# Refining a minibinder against a Streptomyces leucine-rich repeat protein

The target was a leucine-rich repeat domain-containing protein from Streptomyces, possibly a single domain of it: MLEYLVLDNTDVVDLQPLRELRCLTFLSAAGTDVLDIADVPESLEQLSLSQTKVSDIARVRSLTSLRRINLDYAPVRDLRPLSDVPTLKYVSLLQAQAGIPEDLELRGVEVNYRSWPAW

The starting design was a minibinder of 69 residues: MPPFPLDEIEDLAERRGIDWDYLMHALAYRDEDGDTILRLEYYDPDDPDGRLHTARFRRTPDSDEWVEI

This is the structural model for those sequences.
Amino acid sequence: MLEYLVLDNTDVVDLQPLRELRCLTFLSAAGTDVLDIADVPESLEQLSLSQTKVSDIARVRSLTSLRRINLDYAPVRDLRPLSDVPTLKYVSLLQAQAGIPEDLELRGVEVNYRSWPAW
Amino acid sequence: MPPFPLDEIEDLAERRGIDWDYLMHALAYRDEDGDTILRLEYYDPDDPDGRLHTARFRRTPDSDEWVEI
């Protein structure tokens, strides 16, 4: 059963087929046109959505094993769902459009804010 | 370029003789020529050493056929 899936820079847009991948712990869809993560499996430990079109991350509240999330260059406007993920250890937020909830820093979550150089 | 259809991974594994339950990792990426490369990493239940095996496939942008490489 798939545990590790990389779709980086492919033309994937629809993640509905991932609903049944109960053992999936790692998913990267970086550089794709994915918009909707409602169907990512709850077993995920690591999720990269870098350079996607994802703006709504409410689904992370259901990801009870999630430890690491990469939202670099993603148009997320509300990061508060991350506060509801007690397992979270690392967030990457290069050029994010929203500020991190204060409780994450108090919990010792590592947060990366550095802007990516434009060139 | 047509979207990458995730259900083709299961069909391709089946045609290659890879048991879906023993398929562990799938990695897709675009190479320098614009082709999609798919790497499947799986266990063979008949391998006494329990080694992770690899199969690689290529699909050109103009085709819906995968060719093992």
């Amino acid at each position: 059963m798939l545990e590790y899936l990389v779709l980086d820079n492919t033309d994937v847009v629809d993640l509905q087929p991932l609903r049944e991948l109960r053992c999936l712990t790692f998913l990267s869809a970086a550089g794709t046109d994915v918009l909707d993560i409602a169907d990512v499996p709850e077993s995920l430990e690591q999720l990269s959505l870098s350079q996607t079109k994802v703006s709504d991350i409410a689904r992370v509240r259901s990801l009870t094993s999630l430890r690491r999330i990469n939202l670099d260059y993603a148009p997320v406007r509300d990061l508060r769902p991350l506060s509801d993920v007690p397992t979270l250890k690392y967030v990457s937020l290069l050029q994010a459009q929203a500020g991190i909830p204060e409780d994450l820093e108090l919990r010792g979550v590592e947060v990366n804010y550095r802007s990516w150089p434009a060139w | 370029m047509p979207p990458f259809p995730l259900d083709e991974i299961e069909d391709l594994a089946e045609r290659r003789g890879i048991d879906w339950d023993y398929l562990m990792h799938a990695l897709a990426y675009r190479d320098e020529d614009g082709d999609t490369i798919l790497r499947l990493e799986y266990y063979d239940p008949d391998d006494p050493d329990g080694r992770l095996h690899t199969a690689r496939f290529r699909r050109t942008p103009d085709s819906d056929e995968w060719v093992e490489i």

The site lay near the target's N-terminus. The binder's first strand and the loop before it made backbone hydrogen bonds along the stretch from target M1 to V6, and binder R30 formed a salt bridge with target D11. Nearby, binder F4 rested on target L7, while binder L6 lay against a hydrophobic patch of target L7, V12, P17 and L18.

All structures and binding outcomes here were computed rather than measured. Each mutant was made from the current lead, the best design up to that point, and compared with it.

## 1. M1Q, A26I and R30H

With M1Q, A26I and R30H, the binder was predicted to bind less strongly, so the starting design remained the current lead. Binder I26 kept its backbone bonds and reached target L5, while binder position 1 moved from target D11 to V13. Binder H30 lay against target T10, giving up the arginine's salt bridge and its hydrogen bond to target N9. Binder L6 also lost most of its packing, and either loss could have mattered.

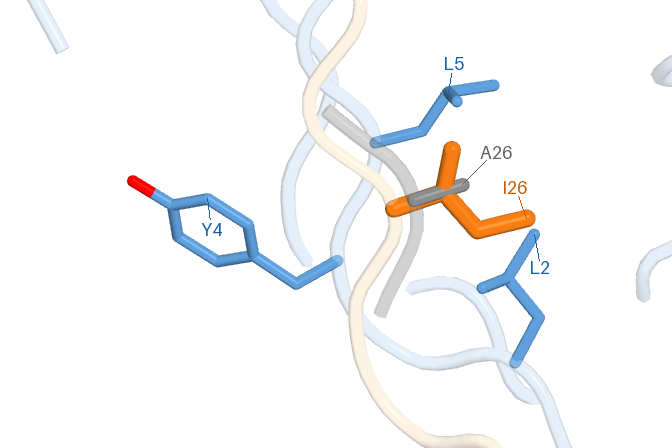
A26I is shown with the old side chain in gray, the new one in orange, and target L2, Y4 and L5 in blue. Throughout, dashed lines are the polar contacts of just the one model drawn; the text goes by what most predictions agree on, which may be fewer bonds.

## 2. M24E and A28V

The complex with the M24E and A28V mutant was modelled as less tight than that of the current lead. Both strand residues kept their backbone bonds, and binder V28 gained packing on target L7 and T10. However, the methionine that had rested on target E3 was now a glutamate. Repulsion between the neighboring negative charges plausibly outweighed the added packing.

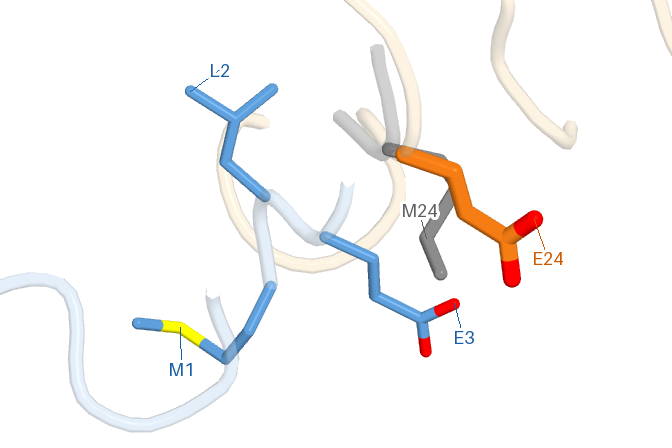
M24E is shown beside target M1, L2 and E3.

## 3. L6I, A26E and A28N

The prediction was that L6I, A26E and A28N weakened binding greatly. The mutant could not be placed reliably, so its contacts were unknown. Isoleucine reshaped the helix residue on the hydrophobic patch, and glutamate put a charge where binder A26 had met target L2. Either might have disturbed the fit, as might the polar asparagine in the strand.

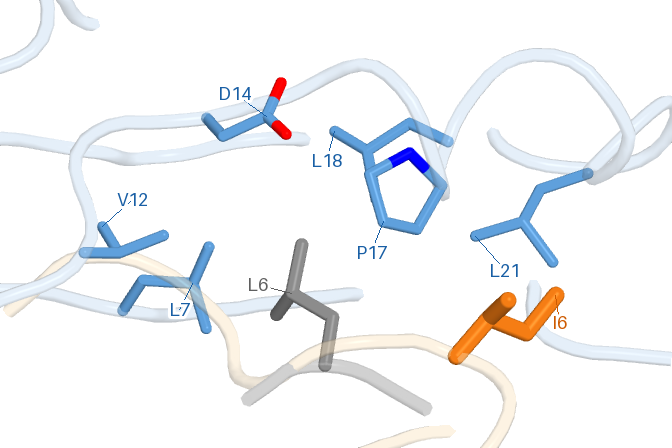
L6I, laid onto the earlier design's pose, is shown with target L7, V12, P17 and L18.

## 4. D21E and L23E

D21E with L23E was a large predicted loss for binding, and no dependable bound structure emerged. In the current lead, both loop residues made backbone bonds to the target's N-terminus, and binder L23 also packed against target L2. Replacing that leucine with a charged side chain seemed the likelier cause, although it was never tested alone.

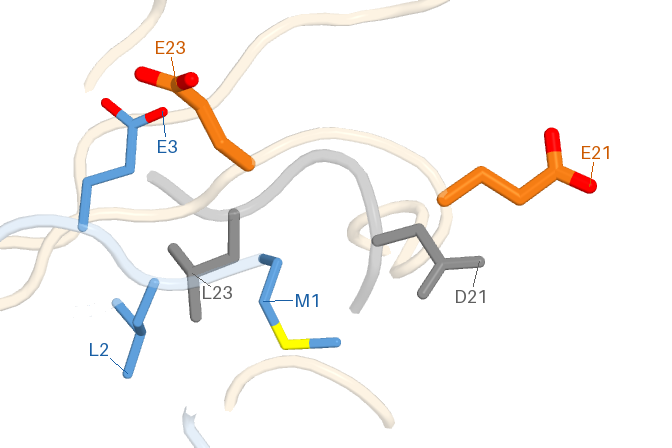
L23E and D21E are shown near target M1, L2 and E3.

## 5. F4Y and D21L

Once changed by F4Y and D21L, the binder was expected to hold the target less strongly. The new leucine preserved the backbone bond to target M1. The tyrosine, in the binder's opening loop, lay on target T10 instead of L7, and binder L6 left target L7 and V12 for L21. Poorer coverage of that hydrophobic surface may have contributed.

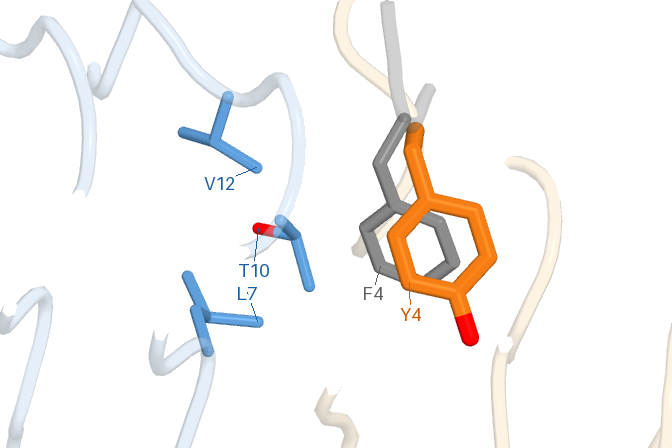
F4Y is shown with target L7, T10 and V12.

## 6. F4P, L6F and L27F

The F4P, L6F and L27F mutant formed a weaker computed complex than the current lead. Binder F27 covered target Y4 and V6 as leucine had. Binder P4 made no lasting contact, and binder F6 sat on target P17, L18 and L21, so neither reached target L7. A new contact between binder P5 and target V12 apparently did not compensate.

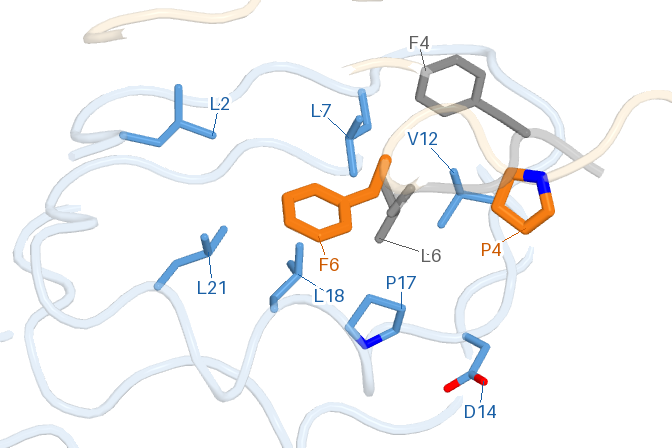
L6F and F4P are shown with target L7, V12, P17, L18 and L21.

## 7. Y22L and A28R

Y22L and A28R were predicted to weaken binding sharply, leaving the mutant's placement uncertain. Binder Y22 had only grazed target M1 from its loop, whereas binder A28 had paired with the backbone of target V6. A long, charged arginine may have been hard to accommodate where the strands met, but the two changes were not separated.

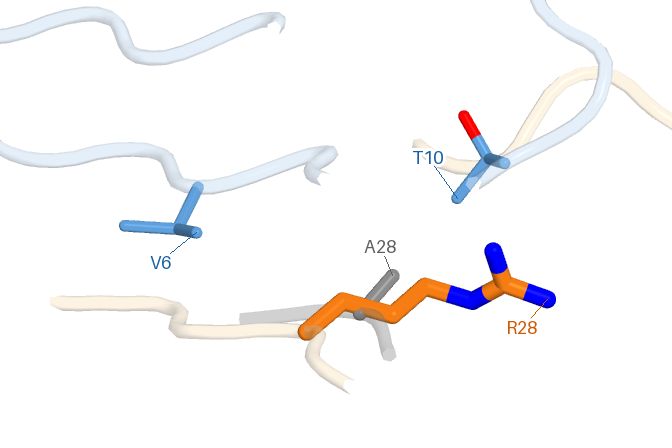
A28R is shown beside target V6 and T10.

## 8. F4V, D7E and H53Q

Together, F4V, D7E and H53Q were a computed loss for binding. Neither binder D7, in the first helix, nor H53, in the third strand, had steadily touched the target. That cast suspicion on the small valine replacing the ring on target L7, though there was no trustworthy structure to confirm it.

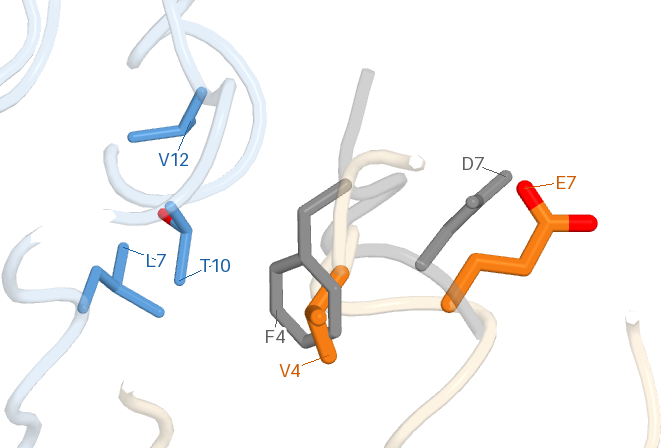
F4V and D7E are shown with target L7, T10 and V12.

## 9. M1K and F4H

With M1K and F4H, the binder was predicted to bind more strongly, and this mutant became the current lead. Binder K1 gave up the methionine's contact with target D11. Binder position 4 left target L7, its histidine packing on V12 and P17 and hydrogen bonding to the backbone of D14. Binder P5 now met target V12, while binder L6 exchanged target L7 and V12 for L21.

Histidine offers both a flat ring and hydrogen-bonding nitrogens, which suits a hydrophobic patch bordered by exposed backbone. Similar shifts of binder position 6 had accompanied predicted losses in mutants 5 and 6, so the histidine's contacts were a plausible source of the gain, though M1K could not be excluded.

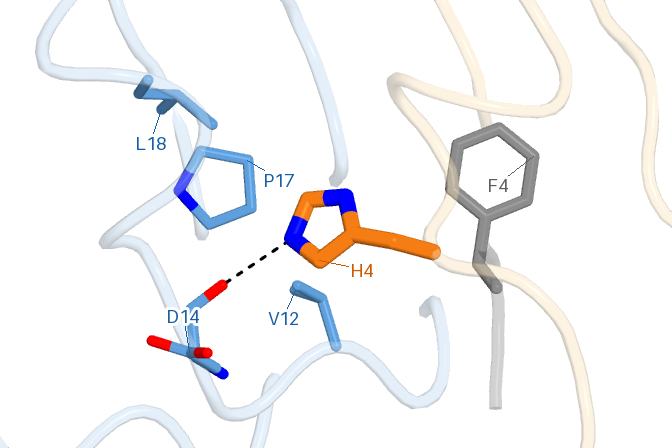
F4H is shown with target V12, D14, P17 and L18, with the old binder laid onto the new pose.

## 10. H25R and L27V

The complex with the H25R and L27V mutant was modelled as tighter, and both changes were carried forward. These strand positions kept their partners: binder R25 lay on target Y4, and binder V27 on target Y4 and V6. Arginine can stack against aromatic rings and valine favors strands, but the contacts themselves did not explain the gain.

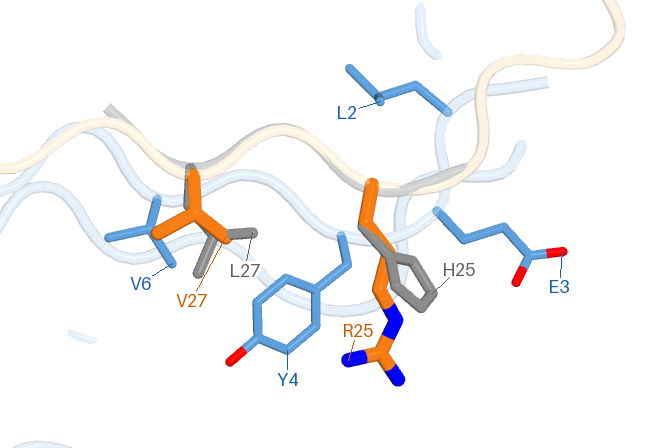
L27V and H25R are shown with target L2, E3, Y4 and V6.

## 11. P5R and R25Y

The prediction was that P5R and R25Y weakened binding severely, and neither was kept. No reliable arrangement of the complex was found. Binder P5 had rested on target V12 at the start of the first helix, where its rigid ring may have positioned its neighbors. Losing that ring, or the binder arginine on target Y4, could have unsettled the interface.

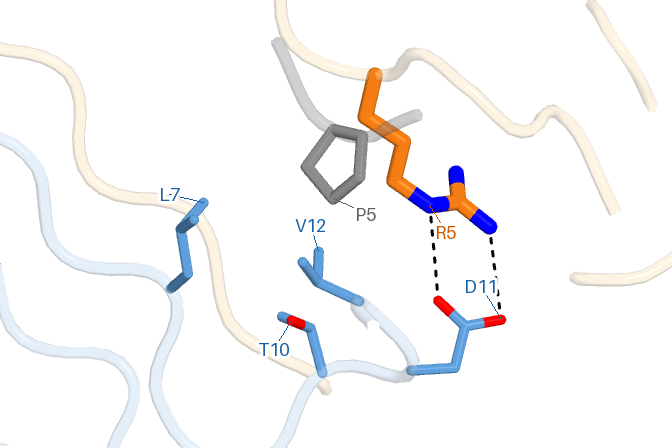
P5R is shown near target L7, T10, D11 and V12.

## 12. P5A, D21T and A26S

P5A, D21T and A26S amounted to a predicted loss for binding. Binder T21 and S26 retained the existing backbone bonds. Binder A5 left target V12, packed on L18 and bonded to the backbone of D14, while binder H4 lost its own bond to that residue. This exchange may have been unfavorable, or serine too polar for its place in the strand.

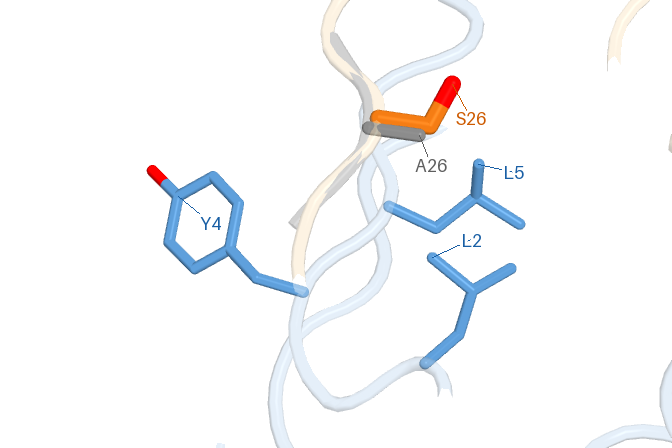
A26S is shown with target L2, Y4 and L5.

## 13. L6V and M24Q

Given L6V and M24Q, the binder was expected to bind less strongly. Binder V6 touched target P17 and L18, whereas the longer leucine had reached P17 and L21. Binder Q24 maintained the strand pairing but lost the methionine's packing on target E3. Shorter reach at one position and lost packing at the other were both possible causes.

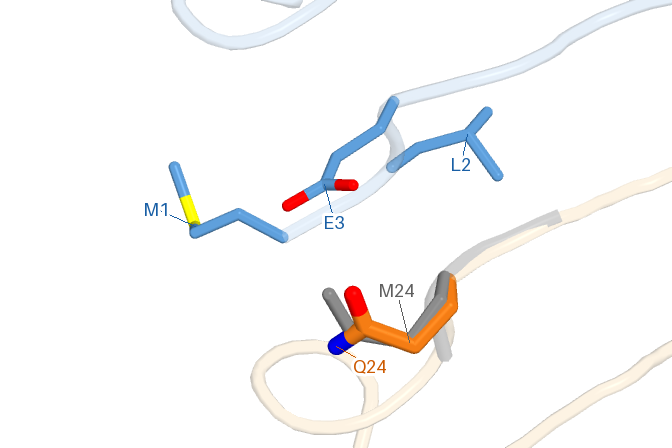
M24Q is shown beside target M1, L2 and E3.

## 14. M24K, Y29L and R30G

The M24K, Y29L and R30G mutant formed a tighter computed complex and became the current lead. Binder K24 kept its backbone bonds and made a salt bridge with target E3. Further along the strand, binder L29 packed on target D8, which tyrosine had only brushed. Binder G30 traded the arginine's bond to target N9 for a backbone bond with D8, and binder A28 gained packing on target L7.

Glutamate and glutamine at position 24 had both appeared in mutants predicted to be weaker, consistent with a preference for positive charge beside target E3. The extended strand pairing could have mattered just as much.

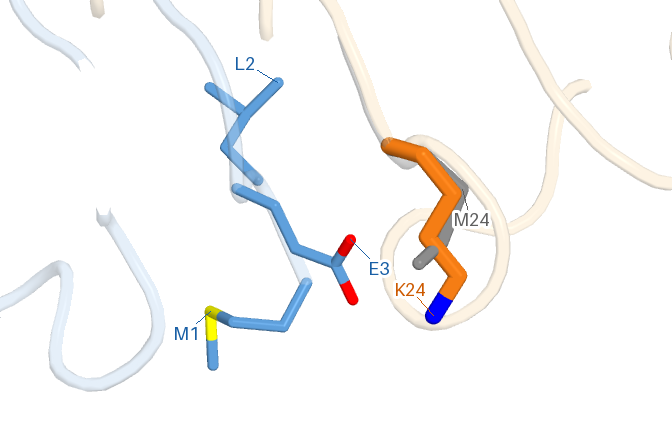
M24K is shown beside target M1, L2 and E3.

## 15. T36I and R39S

T36I and R39S were predicted to leave binding about the same, so the current lead stood. In the binder's second strand, I36 packed on target T10, which threonine had scarcely reached, and position 39 had no stable partner before or after. The added contact apparently counted for little.

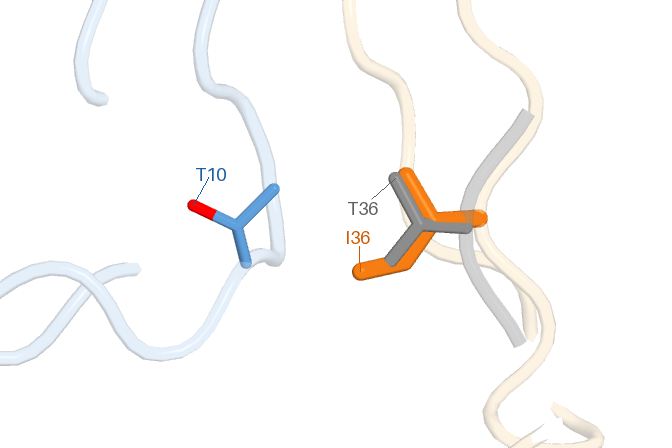
T36I is shown with target T10.

## 16. L52I and W66F

L52I with W66F was computed to be roughly binding-neutral and was not adopted. These binder loop positions made no persistent contact with the target in either design, which probably explained why the conservative changes had so little effect.

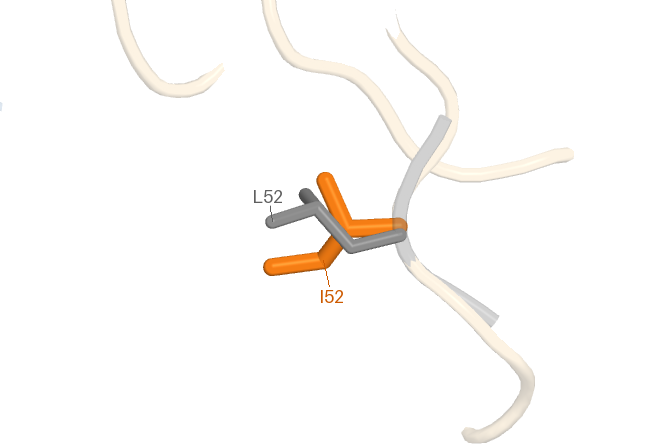
L52I is shown with no target residue close enough to draw.

## 17. D31T and H53Y

With D31T and H53Y, the binder was predicted to bind about as strongly, and the current lead was retained. Binder positions 31 and 53, in the first and third strands, did not steadily engage the target with the old side chains or the new ones, so there was probably little to gain or lose.

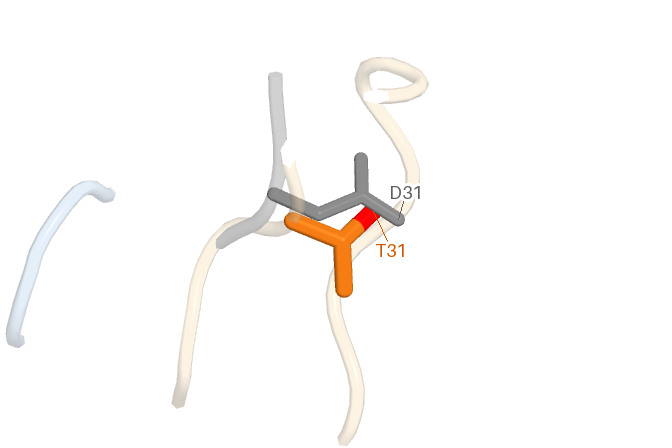
D31T is shown with no target residue near enough to include.

## The final design

Mutant 14 was the best overall and was predicted to bind far better than the start, with a confidently modelled interface. It carried M1K, F4H, M24K, H25R, L27V, Y29L and R30G.

Its sequence was: KPPHPLDEIEDLAERRGIDWDYLKRAVALGDEDGDTILRLEYYDPDDPDGRLHTARFRRTPDSDEWVEI

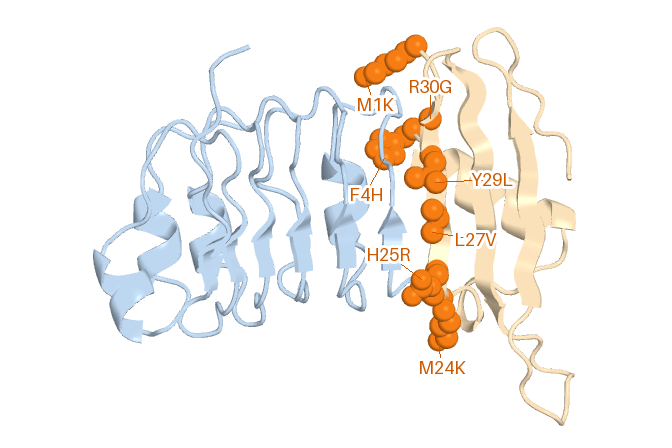
The final complex is shown with the target in pale blue, the binder in pale orange, and side chains that differ from the start as orange spheres.

## What this target wants from a binder

The predictions favored a run of backbone hydrogen bonds between binder positions 20 to 30 and the target from M1 to D8. Along it, the preferred design had a hydrophobic W20 and L23 against target L2, a positive K24 beside target E3, R25 and V27 over target Y4, and L29 and G30 at target D8. Small alanines remained at binder positions 26 and 28, where every mutant with a replacement fared worse.

They also favored a second contact area built from binder H4, P5 and L6. A ring able to hydrogen bond, a rigid proline and a leucine together covered target V12, P17, L18 and L21 and reached the backbone of D14.

The predictions disfavored mutants with acidic residues at binder positions 23, 24 or 26, arginine at 5 or 28, or a replacement for L6. Changes at the margins of the site or away from it, when made on their own, did little. Because every mutant combined several changes, each preference at a single position remained an inference.